The target was a bacterial DUF5675 domain-containing protein.

Target sequence: MELTVVRKFFTDISTISEYSVNGIVTGFFLEDRDRGLSTETPLLQIKQIKVFGKTAIPVGRYEIAVNFSNKFKKFLPLLVNVPGFDGIRIHVGNFEADTLGCLLPGTDRQKDMVLNSKKAFNALFSQLMAVIKKEKIFITIIRDEEAFLAFSATEPPVNQPV

Starting minibinder sequence: MIKSYSSEEEADEIVLDFVAELNAKNLLSGLDVDDKNAMYAFFYLVLMNGSGAPDVQEEYEEVEKKFKTKKSKKLFKKLYKMFKKFLEKKQ

Predicted complex (target, then binder):
């Protein structure tokens, strides 16, 4: 199973992506601010650029596992081996303040938020659970570089490094 | 009686193995996703503490209250009985 996440809508506090499951456009993800990280960014540079709880994870390809979250007291998807980040999950939330770097699904988007996150999460989690013991699940996060450059040219730089 | 497990990773995999078996038999169609998630978390708790633990018995009642219909509560009871049989084969 392949999830593809295309980051398209950037603000100084959040990132909103369109995502597809096996090539079928499905909904939106909300993340924290995209600070230009990739899996090719050196780990020390990731740590220097990262603002705790306010930074979207590096673009790249990650395996998804499902395991028990002690924080949420439920089974949730986990992105495996995210450089510079621990405990990155997909979970319910409508606003960037609902996460410290996780991915928040929604059926629709508005500025700095997604809508119907519980409905969107439940639909996605059902798809993941149907295949979790049959095949590996991957998520590929891609940045729309033209949209990101346009954002970077119009927004003041973040003044809170490390 | 289900013995407690000491490994969180082993407990995760056992719950997922049982869920995969239920999916293959189409035994989850009577539960919505919230009910399924509550049930999975309960099965994890059983593995971590053992079925006879007071906290597990108390949590069974709390989880059952979350189910929306008498039919879904009855299905939960049936699936928990099946889960205990599934674990007896592994122990």
């Amino acid at each position: 199973m392949e999830l593809t996440v295309v980051r398209k809508f950037f603000t100084d506090i959040s990132t909103i992506s369109e995502y597809s499951v096996n090539g079928i456009v499905t909904g939106f993800f909300l993340e924290d601010r995209d600070r230009g990280l990739s899996t090719e960014t050196p780990l020390l540079q990731i740590k220097q650029i990262k603002v705790f709880g306010k930074t979207a994870i590096p673009v790249g390809r990650y395996e998804i596992a499902v395991n028990f979250s002690n924080k949420f007291k439920k089974f949730l998807p986990l992105l495996v081996n995210v450089p510079g980040f621990d405990g990155i999950r997909i979970h319910v939330g409508n606003f960037e303040a609902d996460t410290l770097g996780c991915l928040l699904p929604g059926t629709d988007r508005q500025k700095d938020m997604v809508l119907n996150s519980k409905k969107a999460f439940n639909a996605l989690f059902s798809q993941l659970m149907a295949v979790i013991k049959k095949e590996k699940i991957f998520i590929t996060i891609i940045r729309d570089e033209e949209a990101f450059l346009a954002f970077s040219a119009t927004e003041p730089p973040v003044n809170q490094p490390v | 009686m289900i013995k407690s497990y000491s490994s969180e990773e082993e407990a995760d995999e056992i719950v997922l193995d049982f869920v995969a078996e239920l999916n293959a038999k189409n035994l989850l169609s009577g539960l919505d996703v919230d009910d399924k998630n509550a049930m999975y978390a309960f099965f994890y708790l059983v593995l971590m503490n053992g079925s006879g633990a007071p906290d597990v018995q108390e949590e069974y009642e709390e989880v059952e209250k979350k189910f929306k219909t008498k039919k879904s509560k009855k299905l939960f009871k049936k699936l928990y009985k099946m889960f205990k049989k599934f674990l007896e084969k592994k122990q």

All structures and changes in binding described here were predicted by computation, and none was measured.

The first candidate carried Y40H, and in simulations of the complex it was predicted to bind far less favorably than the starting design, which remained the template (the best design so far, on which each candidate was built). Y40, in binder helix 2, had rested against target F75 and M129, whereas the variant could not be placed reliably on the target. Histidine is smaller and more polar than tyrosine, and probably made a poor partner for these nonpolar side chains.

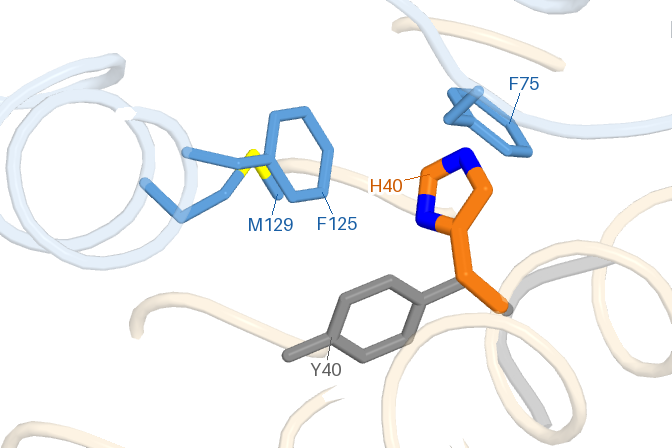
Y40H overlaid on the template pose, with the old side chain in gray, the new one in orange and target F75, F125 and M129 in blue. Each close-up shows one of several predicted models, with close polar atoms joined by dashes; the text counts only contacts that most of the models share.

Introduced into helix 1, E9K was a large improvement for predicted binding, and this candidate became the template. Neither glutamate nor lysine at this position made a persistent contact with the target. Nearby, binder L16 gained contact with target F75 and lost it with M129. The charge reversal may have eased repulsion within the acidic start of helix 1, but the contacts alone did not explain the gain.

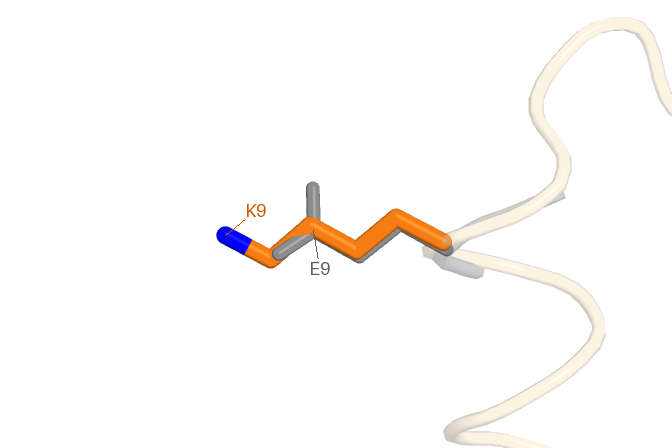
E9K, with no target residue near enough to be drawn.

When Y40F was put into the binder, predicted affinity fell, and the template was kept. Phenylalanine met target F75 and M129 just as tyrosine had. Since the two differ only by a hydroxyl, that group appeared to contribute, although no hydrogen bond from it to the target was identified.

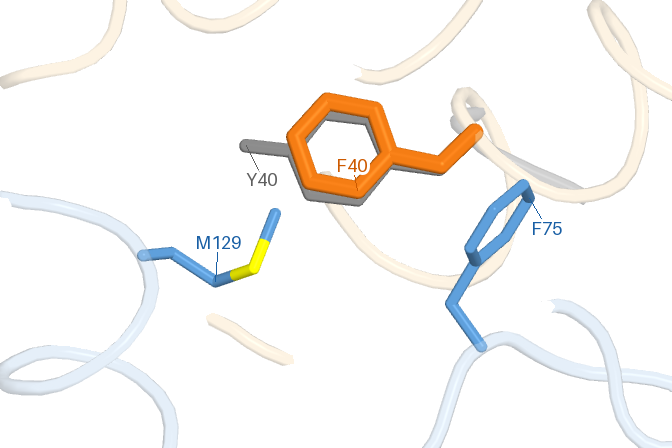
Y40F beside target F75 and M129.

The E13Y/N23W candidate was expected to bind much worse than the template and was set aside. Binder E13 had only grazed target K133, while binder N23 had formed a hydrogen bond to the backbone of target M129. No dependable model of the new complex emerged. A bulky tryptophan could have broken that bond and crowded the target helix, but its effect was not separated from that of E13Y.

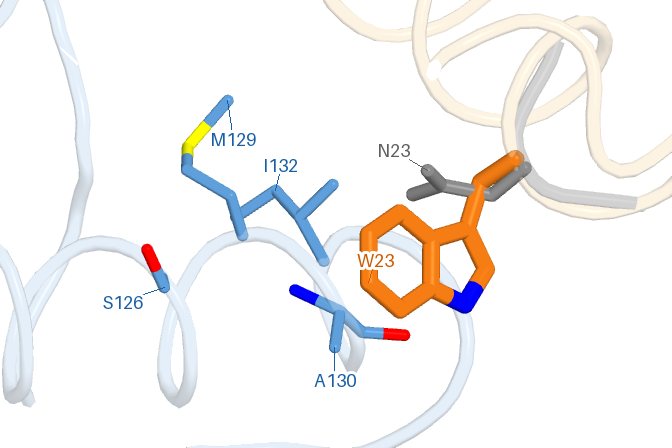
N23W overlaid on the template pose, near target S126, M129, A130 and I132.

According to the prediction, the V15F/N37M/Y44L candidate bound worse than the template, and it was not retained. Each new side chain kept its predecessor's partners and added to them: F15 reached target M129 as well as F75, M37 reached target N122 as well as F125, and L44 reached target K74 as well as F68 and F75. Binder L16 also regained target M129, and binder N23 lay against target A130 and bonded to its backbone. However, binder D34 lost its salt bridge to target K118, and binder Y40 lost target F75. The added contacts may have come at the expense of more valuable ones.

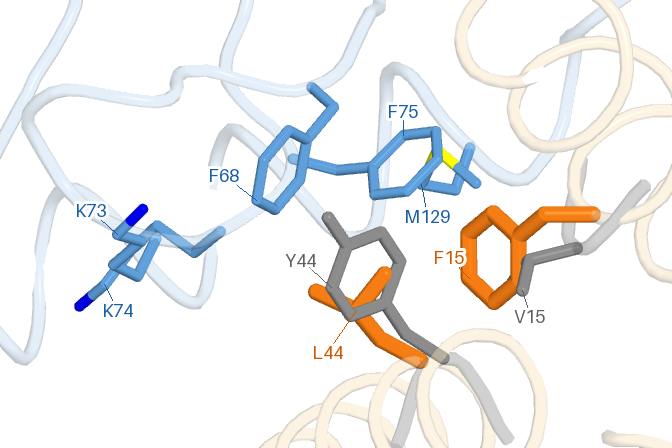
Y44L and V15F, with the template overlaid on the new pose, near target F68, K73, K74, F75 and M129.

The computed ranking placed E8T/D12I far below the template, which was kept. Binder E8 had made only glancing contact with target N70, but binder D12 had lain against target N67 and formed a hydrogen bond to the backbone of F68. The variant's position on the target was uncertain. An isoleucine side chain cannot form that bond, which made D12I the likelier cause, though it was not tested alone.

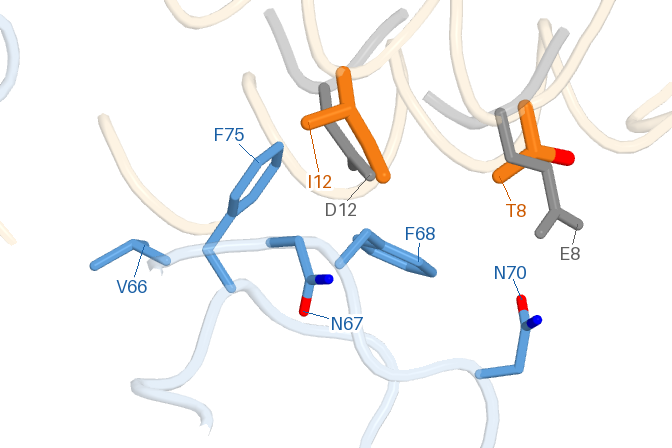
D12I and E8T overlaid on the template pose, near target V66, N67, F68, N70 and F75.

In simulations, the V15I/D17N candidate was predicted to bind about as favorably as the template and did not replace it. Binder I15 kept the contact that valine had made with target F75, although binder L16 lost its own contact with that ring. The salt bridge from binder D17 to target K133 gave way to a marginal contact from the neutral asparagine. That bridge therefore seemed dispensable, unless the larger I15 had offset its loss.

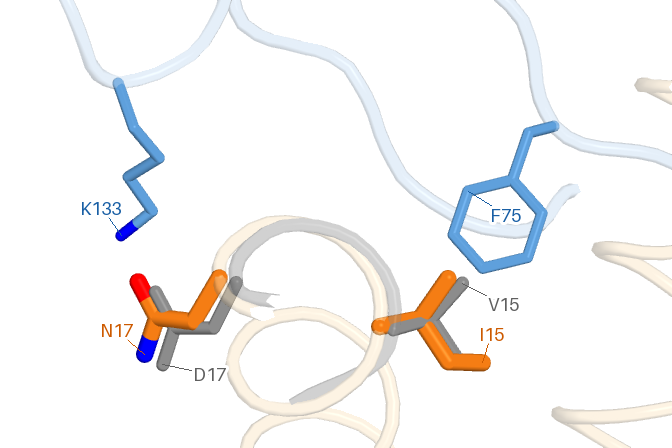
V15I and D17N beside target F75 and K133.

Introduced together, E8H, N23V and Y40L were a setback for predicted binding and were dropped. Binder H8 lacked even the faint contact of E8 with target N70. Binder V23 touched target A130 but could not reproduce the asparagine's hydrogen bond to the M129 backbone. Binder L40 kept target F75 but lost M129, and binder N37 parted from target F125. A looser hold on the target helix bearing F125 and M129 was a plausible combined cause.

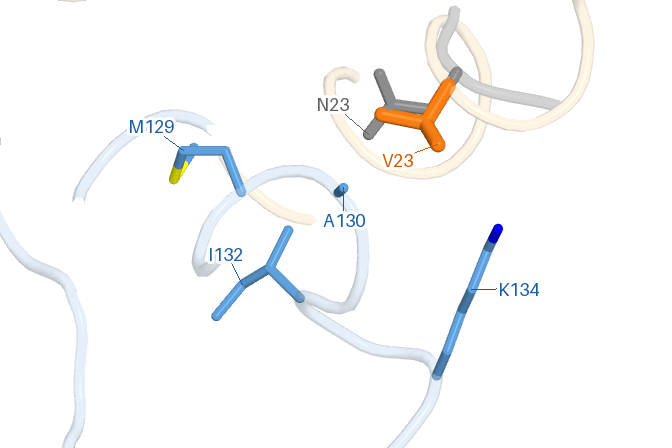
N23V near target M129, A130, I132 and K134.

With L45F in helix 2 and D55E in helix 3, predicted affinity rose, and both mutations joined E9K in the template. Neither position had a stable target contact before or after, so the interface offered no direct explanation. The larger ring next to binder Y44 might have supported helix 2, and glutamate generally favors helices more than aspartate does, but the two contributions were not resolved.

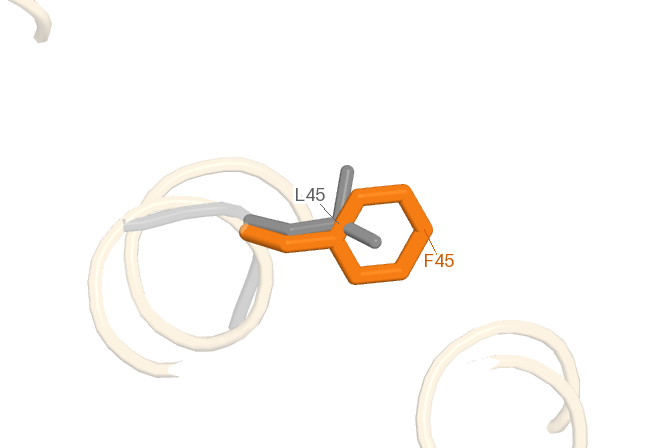
L45F, with no target residue within drawing range.

The V63T candidate was expected to bind about as well as the template, which stayed unchanged. This helix 3 position had no lasting contact with the target in either form. Threonine resembles valine in size and branching, which probably made the exchange easy to accommodate.

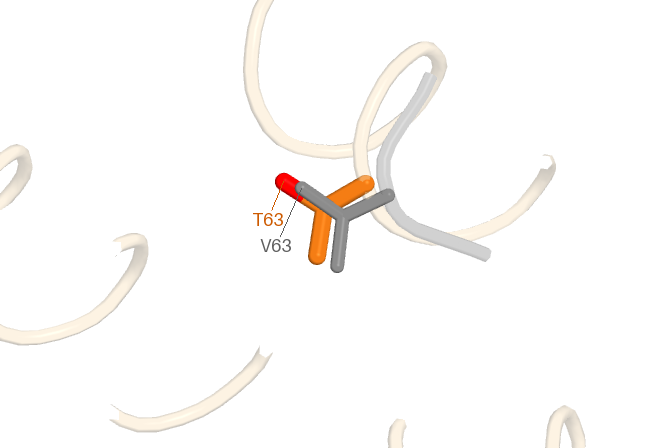
V63T, with no target residue close enough to be shown.

The prediction for V63T/F67M/L87A was better binding than the template, and this candidate took its place. The mutations lay in binder helix 3, a loop and helix 4, respectively, and none of the old or new side chains engaged the target steadily. At the interface, binder D12 gained contact with target F75, and binder V19 with target I132, suggesting that changes within the binder had adjusted how helix 1 sat. Because V63T alone had been neutral, the gain probably required F67M, L87A or both.

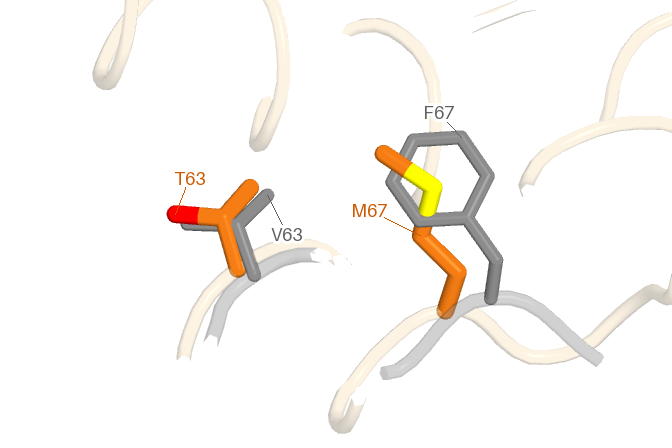
V63T and F67M, with no target residue near enough to be drawn.

Evaluation of L16G placed its predicted binding far below that of the template, and it was rejected. From helix 1, L16 had reached target V66, F75, I132 and K133, whereas glycine only brushed the last two. Binder D12 also lost target F75, and binder D34 lost a hydrogen bond to target N122. Removing the leucine probably left a gap in the nonpolar center of the interface, and the flexibility of glycine may also have weakened the helix.

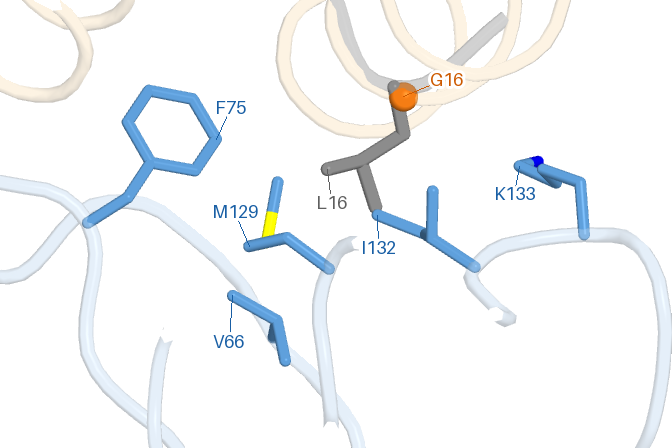
L16G among target V66, F75, M129, I132 and K133.

In the simulated complex, the E13S/V33L/Y40V candidate was predicted to bind less favorably than the template and was not carried forward. Binder E13 formed a salt bridge with target K133 in this template, but serine scarcely reached that lysine. Binder L33 met target N122 as valine had, while binder V40 kept target F75 and lost M129. Elsewhere, binder L16 gained target M129, but both L16 and V19 lost target I132, and binder N23 lost its backbone hydrogen bond. As with Y40L, an aliphatic side chain failed to span both partners of the tyrosine, though the accompanying mutations may have shared the cost.

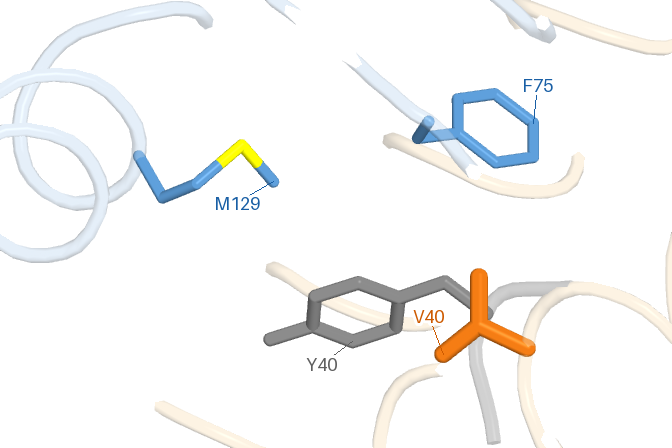
Y40V beside target F75 and M129.

The combination of D12Y, V15I and A41L was a severe setback for predicted binding, and the template stood. Binder D12 had contacted target N67 and F75 and bonded to the F68 backbone, binder V15 had leaned on target F75, and binder A41 had sat just within reach of target F68, K73, K74 and F75. The variant gave no trustworthy bound arrangement. V15I had been tolerated alongside D17N, so suspicion fell on the loss of the aspartate's hydrogen bond and on crowding by the two much larger side chains.

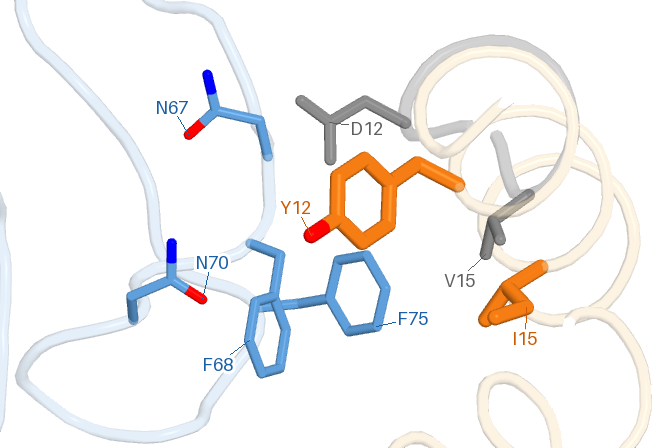
D12Y and V15I near target N67, F68, N70 and F75.

When S7N and E62D were put into the binder, predicted affinity held, and the template was left as it was. Binder position 7 lay in a loop and position 62 in helix 3, and neither made sustained contact with the target before or after. Both exchanges preserved polarity and charge, consistent with their lack of effect.

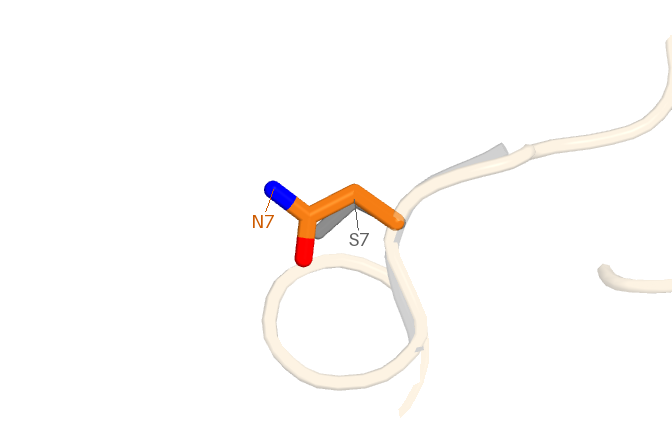
S7N, with no target residue within drawing range.

The L16D/N37D/Y44F candidate was expected to bind far worse than the template and was discarded. Binder L16 had nestled among target V66, F75, I132 and K133, binder N37 had lain against target F125, and binder Y44 against target F68 and F75. The new contacts could not be assigned with confidence. Burying carboxylates against nonpolar surfaces is costly, and the result for L16G pointed toward L16D, but neither N37D nor the loss of the Y44 hydroxyl could be excluded.

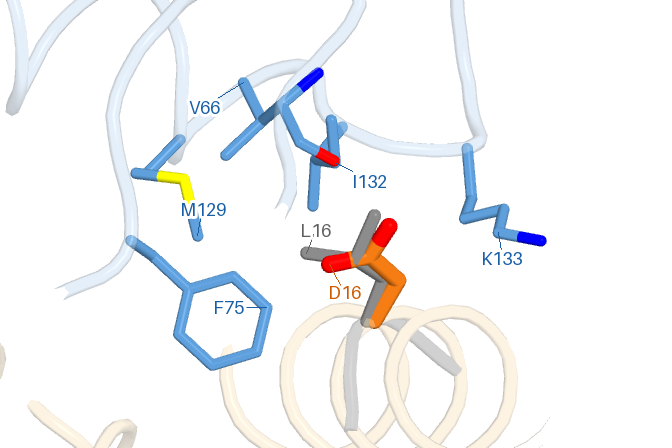
L16D overlaid on the template pose, among target V66, F75, M129, I132 and K133.

According to the prediction, E13N/D34L/A41M bound much worse than the template, and it was not adopted. At binder position 13, the salt bridge to target K133 became a hydrogen bond. Binder D34 had formed a salt bridge with target K118 and a hydrogen bond with N122, and leucine lost both, only skimming N122. Binder M41 settled against target K74, which alanine had hardly reached. That added contact apparently did not make up for the lost polar interactions, and the extra bulk may itself have been unfavorable.

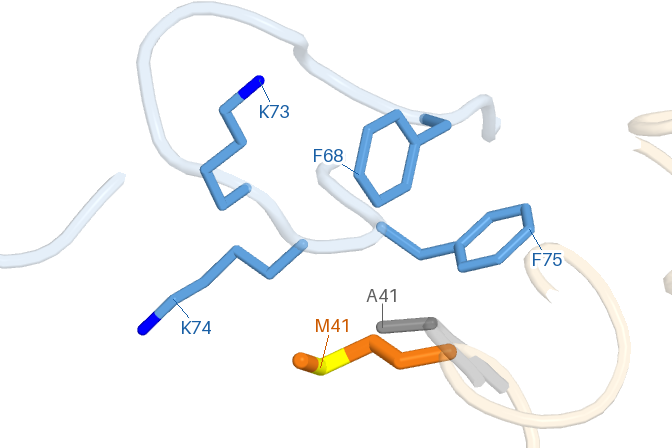
A41M near target F68, K73, K74 and F75.

The best design overall carried E9K, L45F, D55E, V63T, F67M and L87A. It was predicted to bind far better than the starting design, and its interface was modelled with confidence.

Final sequence: MIKSYSSEKEADEIVLDFVAELNAKNLLSGLDVDDKNAMYAFFYFVLMNGSGAPEVQEEYEETEKKMKTKKSKKLFKKLYKMFKKFAEKKQ

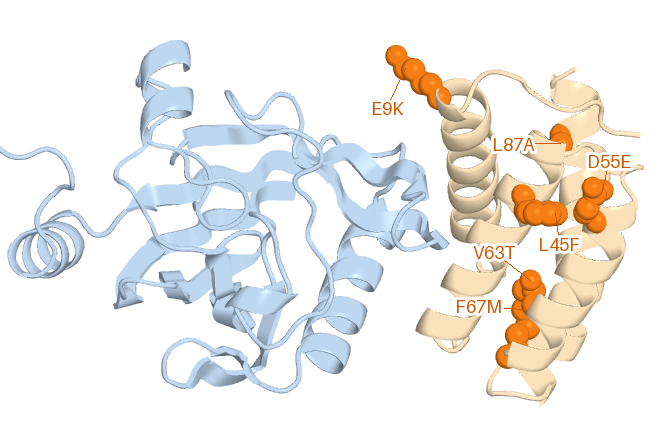
The final complex, with the target in pale blue, the binder in pale orange and the side chains that differ from the start as orange spheres.

Taken together, the predictions favored a binder that covered target F75, M129 and their neighbors with nonpolar and aromatic side chains. The clearest evidence was for leucine at binder position 16 and tyrosine at position 40, where even phenylalanine fell short. Binder V15, V19, A20 and Y44 extended this surface, while binder V33 and N37 met target N122 and F125. Around it, the favored designs kept short polar side chains, binder D12 and N23, bonded to the backbone of target F68 and M129, and acidic ones, binder D34 and E13, facing target K118 and K133. Support for these polar positions came only from combined mutations, and the charge on binder D17 appeared less important.

The predictions disfavored shrinking binder L16 or Y40, as well as combinations that put charge against the nonpolar patch, replaced the hydrogen-bonding residues with hydrophobic ones or enlarged binder A41. Every predicted gain came from positions without steady target contacts, so the favored approach was to preserve the contacting side chains and vary the scaffold around them.